# Minibinder design against a Zavarzinia JAB domain-containing protein

Target sequence: MARALRLSAAALAALRAHAAAEHPREACGFLLGPAAEGLPPETRRPGAGRGLWTREAPFPSRDPGPRRDDAERGDAFADEALPSPNLAPDGALDTFEIDAALHLKLQREARAVGRRIVGLYHSHPASAPIPSPRDREGAYDHSLVWLIVGADGACRAWWPGPDGFCEAYLEVCP

Starting binder: QDEDRFYFRLLKRILREYGLEDEFDTIFVAFNESNFRRVFEEFGIDVNEDTFLKLFRVLKRLRQ

This is the structural model for those sequences.
């Protein structure tokens, strides 16, 4: 059975809007969700307010977060999509490069409020939502699920692995 | 090698000093030199160019 990505409708709408806004360049960014286990051990640090989000953990959301069986199957749950600048050269319309400084900053900020980066997204402005050879070269962290937005707005999710990408089951949650 | 071991320990010390010790495994996403330089710029990590390049070399080796 294929591993799943559960993605909130709000996060999907946000990343689609980002892809449309960046056309004809590739959009890219992060998928975030609740930490799978435990609470973040660290308190908020001075200067953390420059992150994309610096709020403390809110009251429990209406969405329950990760289901108990998600971790057993190696599934992911994301309820937020946050944009990254695409650091690829301006004329490169078939590639993306996520901002690593932002990645580290968001990972640290997310952990401080009981959240984590569960995956990455990017868009293919002129092609299907299928990993390209360049995407395969860039998929070095196999713990992160990939969501790709195709030219017609269709989305497909993919788990990187030692033999390349395996398609994930994409479940959109209200 | 002894030089690589030295710069590996230096990288870990730098990450600790700048509050990034828990981000050690994530630093490997910055295997492009310019993107790795942006990490140092964002967190205010000031090392000379020779040291920077040696840290980047160690990062690339650790990813293999």

All structures and binding effects here were predicted, not measured, and may be mistaken.

## Design 1

The binder received aspartate in place of Glu23 and leucine in place of Arg38. Glu23 had touched the target's Leu104, Gln107, Arg108 and Arg111, while Arg38 had touched Leu87 and formed a salt bridge with Asp99. The pair was predicted to destabilize the complex and was dropped. The binder shifted, and losing the Asp99 bridge and the packing on Arg108 probably contributed.

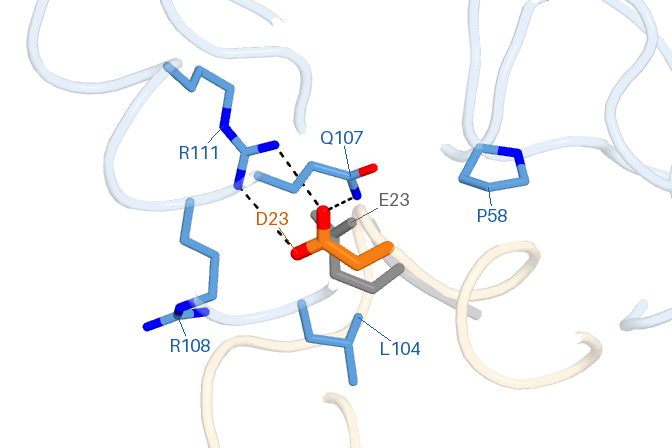
Aspartate (orange) in place of Glu23 (gray, overlaid), with target Leu104, Gln107, Arg108 and Arg111 (blue). These views use one predicted model apiece and draw its polar contacts as dashes; the text counts only contacts that most of the models share.

## Design 2

Glutamate went in place of Leu20 and tryptophan in place of Glu42, which had rested on the target's Arg108 and Ala101, respectively. The result was inferior to the start by the score. Trp42 also reached target Leu104, Lys105 and Arg108, but Glu20 made little contact and the binder moved, perhaps to accommodate the bulky ring.

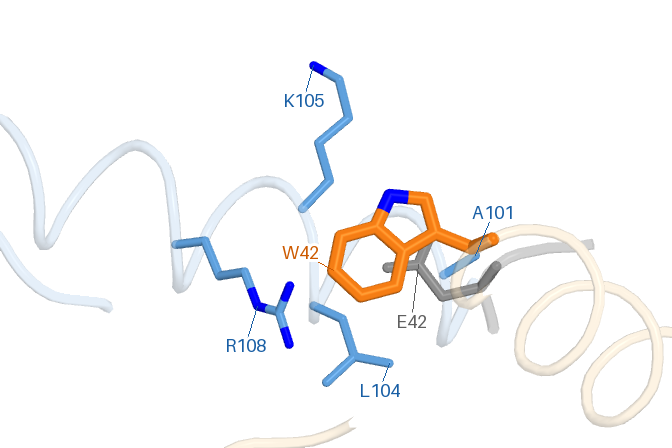
Tryptophan in place of Glu42, with target Ala101, Leu104, Lys105 and Arg108.

## Design 3

Asparagine was tried in place of Thr26, which had packed against the target's His103, Leu104 and Gln107 and hydrogen-bonded to the last. This was expected to reduce affinity sharply. Asn26 kept the bond but packed only on His103, suggesting that a polar amide suited the greasy Leu104 surface poorly.

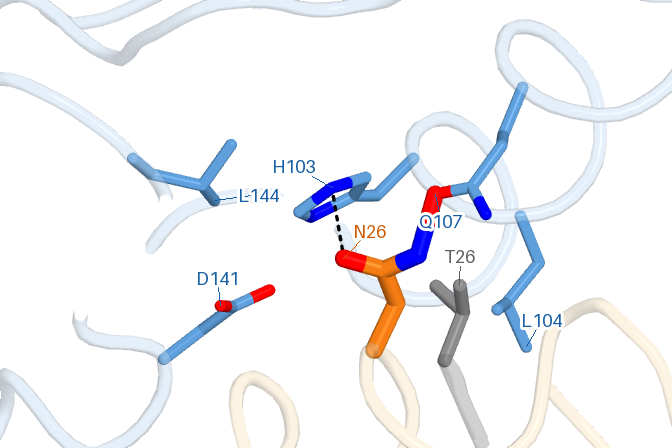
Asparagine in place of Thr26, with target His103, Leu104 and Gln107.

## Design 4

The change was serine in place of Asn32, a loop residue lying against the target's Glu97. It was predicted to stabilize the complex and became the running best. Ser32 hydrogen-bonded to Glu97 through both side chain and backbone, and the backbone of binder Phe31 joined in. The smaller residue probably let the loop settle closer.

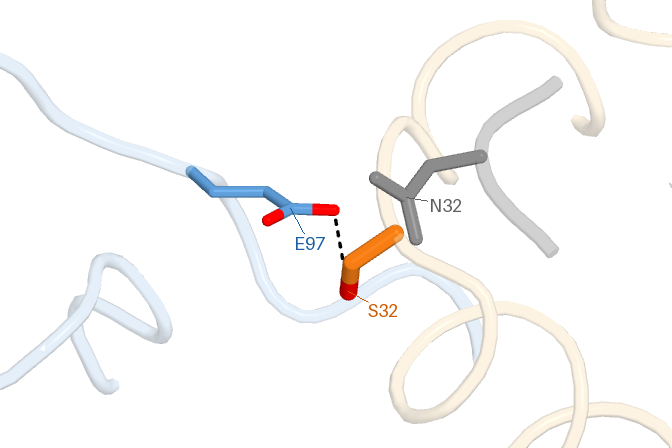
Serine in place of Asn32, with target Glu97.

## Design 5

Tyrosine was put in place of Phe31, which had contacted the target's Glu97 and Gly138. The change was predicted to be tolerated, without gain, and was not kept. The hydroxyl bonded to the Gly138 backbone, but the binder's backbone bond to Glu97 disappeared, possibly an even trade.

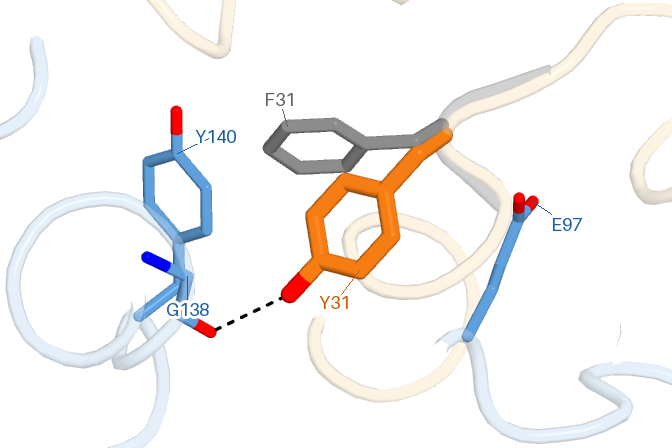
Tyrosine in place of Phe31, with target Glu97, Gly138 and Tyr140.

## Design 6

This design had tyrosine in place of both Glu23 and Glu42, aspartate in place of Phe28, and leucine in place of Phe43. On the target, Glu23 had bridged to Arg111, Glu42 had touched Ala101, Phe28 had met Tyr140, and Phe43 had covered Leu104 and Arg108. It was far less likely to bind than the running best, by the model. Asp28 found new hydrogen bonds around target Tyr140, but the binder shifted and lost the Arg111 bridge. No single change could be blamed.

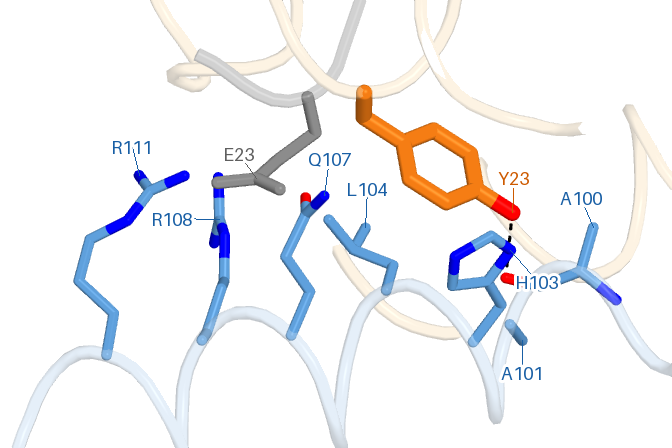
Tyrosine in place of Glu23, with target Ala100, Leu104, Gln107 and Arg111.

## Design 7

Glutamate went in place of both Asp22, which had grazed the target's Gln107 and Arg111, and Arg57, which had no stable target contact. The pair was predicted to be advantageous and became the running best. Neither residue gained a contact, so the interface offered no explanation.

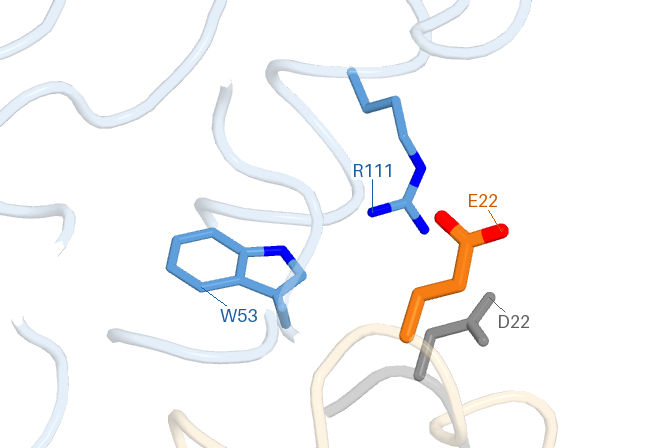
Glutamate in place of Asp22, with target Trp53 and Arg111.

## Design 8

Glutamine was placed in the binder in place of Ala30, and asparagine in place of Leu62. The former had brushed the target's Glu97 and Ala100, the latter Tyr140. By the score, this was greatly inferior to the running best. Gln30 reached target Phe96 and Gly138, but binder residues 28, 29 and 31 lost contacts, perhaps displaced by its bulk. Asn62 may also have weakened the fold.

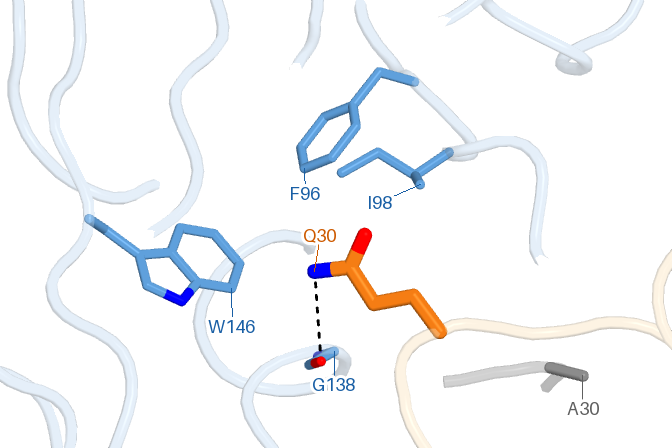
Glutamine in place of Ala30, with target Phe96, Ile98 and Gly138.

## Design 9

Leucine was tried in place of Ile27, which had only skimmed the target's Leu104. Expected affinity was about unchanged, and the running best stood. Leu27 was just as marginal a contact, consistent with swapping similar hydrophobic side chains.

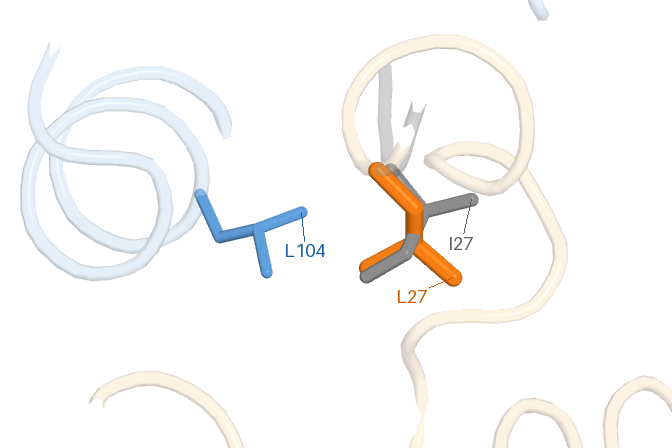
Leucine in place of Ile27, with target Leu104.

## Design 10

Threonine went in place of Glu42, a neighbor of the target's Ala101. The change was predicted to be damaging and was set aside. Thr42 made the same contact, leaving the cause unclear, though threonine generally favors helices less than glutamate does.

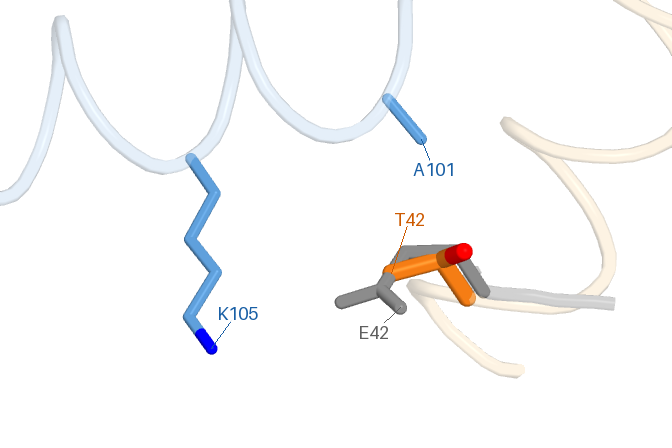
Threonine in place of Glu42, with target Ala101 and Lys105.

## Design 11

The changes were leucine in place of Glu22, loosely beside the target's Gln107 and Arg111, and tyrosine in place of Phe28, against Tyr140. Together they were predicted to destabilize the complex severely. Tyr28 still met Tyr140, but Leu22 held no contact. The binder shifted and its Phe31 left target Glu97 and Gly138, a plausible source of the loss.

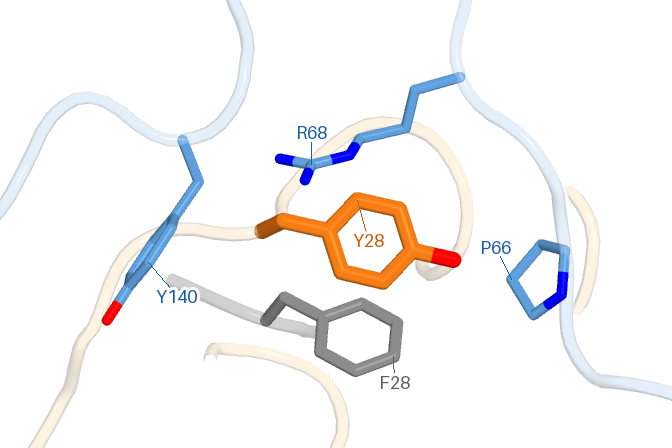
Tyrosine in place of Phe28, with target Pro66, Arg68 and Tyr140.

## Design 12

Tryptophan went in place of Gly19, which had grazed the target's Arg108, and lysine in place of Asn35, which had hydrogen-bonded to target Glu97 and the backbones of Ile98 and Ala100. The model rated this less likely to bind than the running best. Trp19 gained a backbone bond to Arg108, but Lys35 merely touched Ala100 and the binder moved. Lysine probably could not replace an amide that both donates and accepts hydrogen bonds.

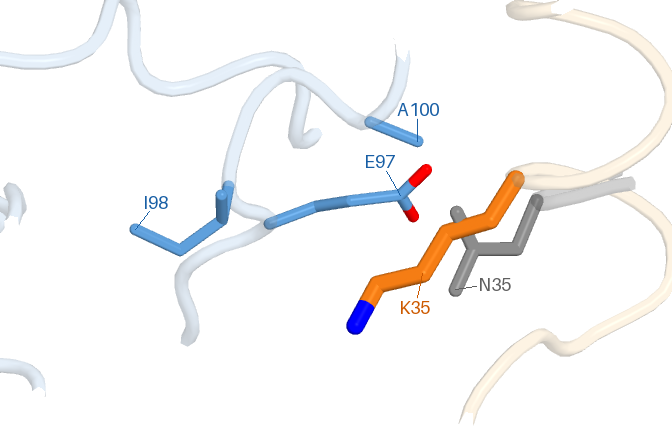
Lysine in place of Asn35, with target Glu97, Ile98 and Ala100.

## Design 13

This design combined alanine in place of Thr26, leucine in place of Ile27, tyrosine in place of Phe31 and threonine in place of Glu42. On the target, Thr26 had engaged His103, Leu104 and Gln107, Ile27 had skimmed Leu104, Phe31 had met Glu97 and Gly138, and Glu42 had touched Ala101. The set was expected to enhance affinity, and all four entered the running best.

Ala26 gave up the Gln107 bond but stayed on His103 and Leu104, Leu27 now packed on Leu104, and Tyr31 bonded to both Glu97 and Gly138. Thr42 remained on Ala101. Alanine may have allowed a closer fit, but it was never tested alone, and the other three had not helped singly.

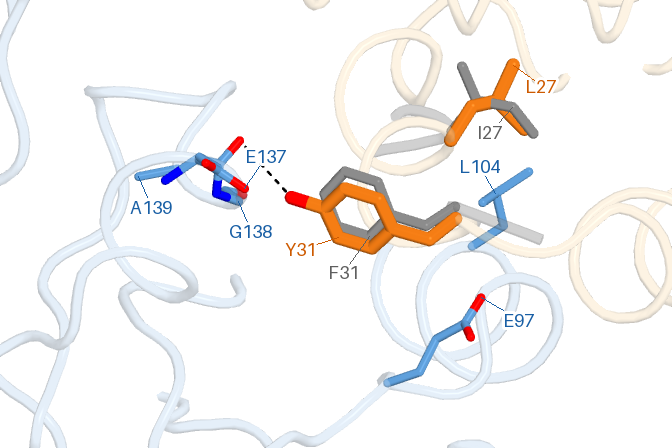
Tyrosine in place of Phe31 and leucine in place of Ile27, with target Glu97, Leu104 and Gly138.

## Design 14

Glutamate was put in place of Arg5, which had no lasting target contact, and alanine in place of Val39, which had sat on the target's Ala100 and Ala101. The design was inferior to the running best by the score. Ala39 kept both partners but probably filled the space less well, and binder Leu20 lost target Leu104.

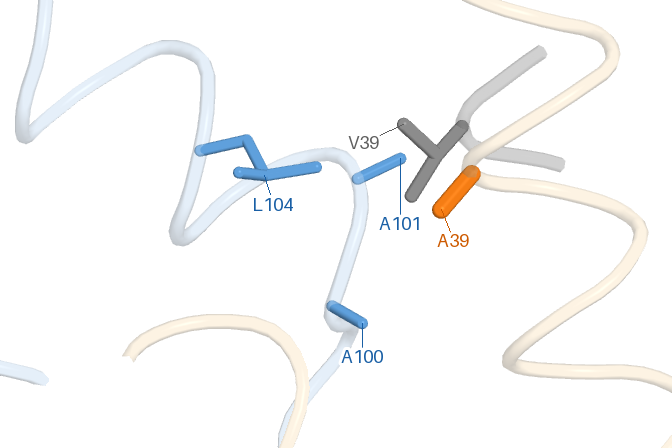
Alanine in place of Val39, with target Ala100, Ala101 and Leu104.

## Design 15

Glutamate went in place of Arg13, which had not engaged the target, and threonine in place of Val29, which had packed on target Ile98 and Ala100. Predicted to stabilize the complex, the pair became the running best. Thr29 kept that packing and added a hydrogen bond to target His103. A hydroxyl on a valine-like shape was the likelier cause, though Glu13 may have contributed.

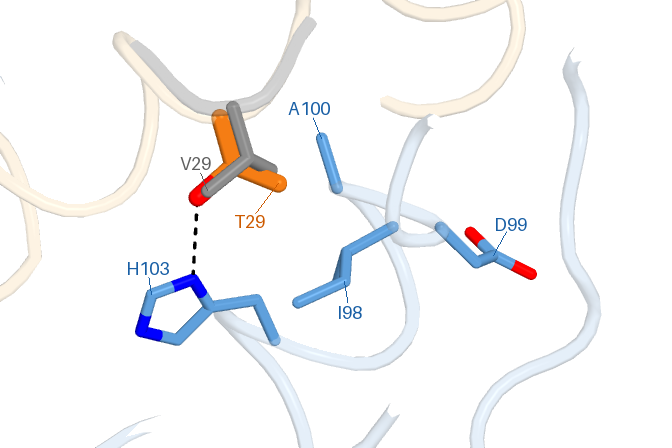
Threonine in place of Val29, with target Ile98, Ala100 and His103.

## Design 16

The binder took arginine in place of Glu22 and isoleucine in place of Leu62. Glu22 had touched the target's Arg111 and bonded to Gln107 through its backbone, while Leu62 had brushed Tyr140. The changes were predicted to be tolerated, with no advantage, and were not kept. Arg22 retained both contacts but brought like charges together, perhaps offsetting the firmer packing of Ile62 on Tyr140.

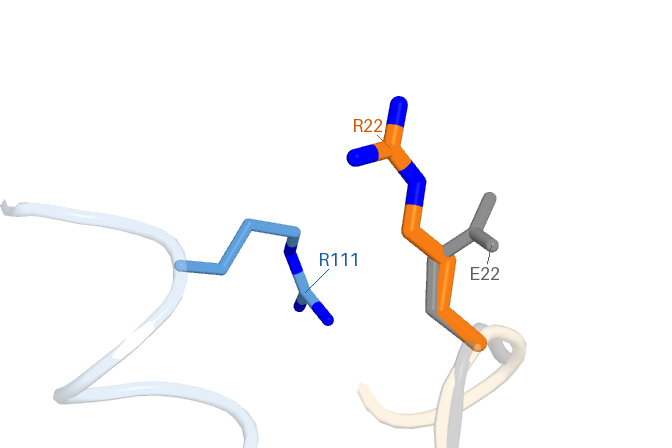
Arginine in place of Glu22, with target Arg111.

## Design 17

Tyrosine went in place of Glu22, beside the target's Gln107 and Arg111, and lysine in place of Ala30, near Glu97 and Ala100. A large reduction in affinity was expected. Tyr22 preserved the old contacts, and Lys30 formed a salt bridge with target Glu137, but binder Thr29 lost Ile98, Ala100 and His103. As in design 8, enlarging position 30 may have dislodged its neighbors.

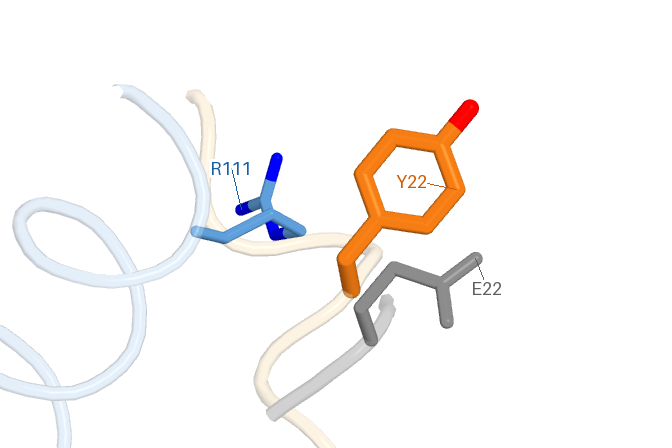
Tyrosine in place of Glu22, with target Arg111.

## Design 18

The changes were alanine in place of Tyr18, aspartate in place of Leu27, tyrosine in place of Phe28 and isoleucine in place of Tyr31. On the target, these had respectively grazed Arg108, packed on Leu104, met Tyr140, and bonded to Glu97 and Gly138. The combination was predicted to be highly damaging. The binder shifted, Tyr28 moved toward target His103 and Gln107, Asp27 lay near the like-charged target Asp141, and Ile31 lost both bonds. Any of these could have contributed.

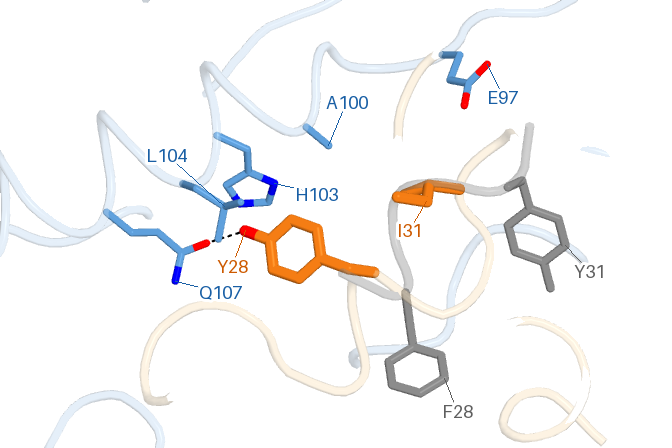
Isoleucine in place of Tyr31 and tyrosine in place of Phe28, with target Glu97, His103, Leu104 and Gln107.

## Final design and target preferences

Design 15 was the overall best, far superior to the start by the score, with a confidently predicted interface. It carried the changes from designs 4, 7, 13 and 15.

Final binder: QDEDRFYFRLLKEILREYGLEEEFDALFTAYSESNFRRVFETFGIDVNEDTFLKLFEVLKRLRQ

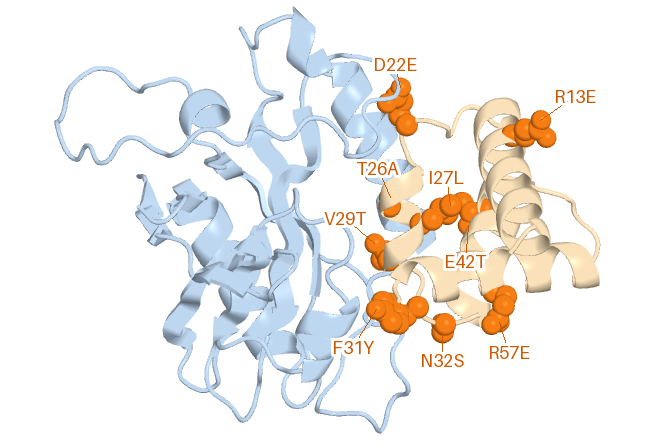
The final complex, with the target pale blue, the binder pale orange and changed side chains as orange spheres.

The predictions favored nonpolar binder residues along the target's helix: Leu20, Ala26, Leu27 and Phe43 around Leu104, and Val39 on Ala100 and Ala101. Short polar side chains suited the adjoining region, with binder Ser32 and Asn35 bonding to target Glu97, and Thr29 to His103. Binder Tyr31 on target Gly138 and Phe28 on Tyr140 supplied aromatic packing, while salt bridges linked binder Glu23 to target Arg111 and binder Arg38 to target Asp99.

The predictions disfavored asparagine at binder position 26. Designs that enlarged Ala30, shrank Val39, or replaced Glu23, Phe28, Asn35 or Arg38 also fared worse, although each carried other changes. New contacts generally did not compensate when the binder shifted and existing ones were lost.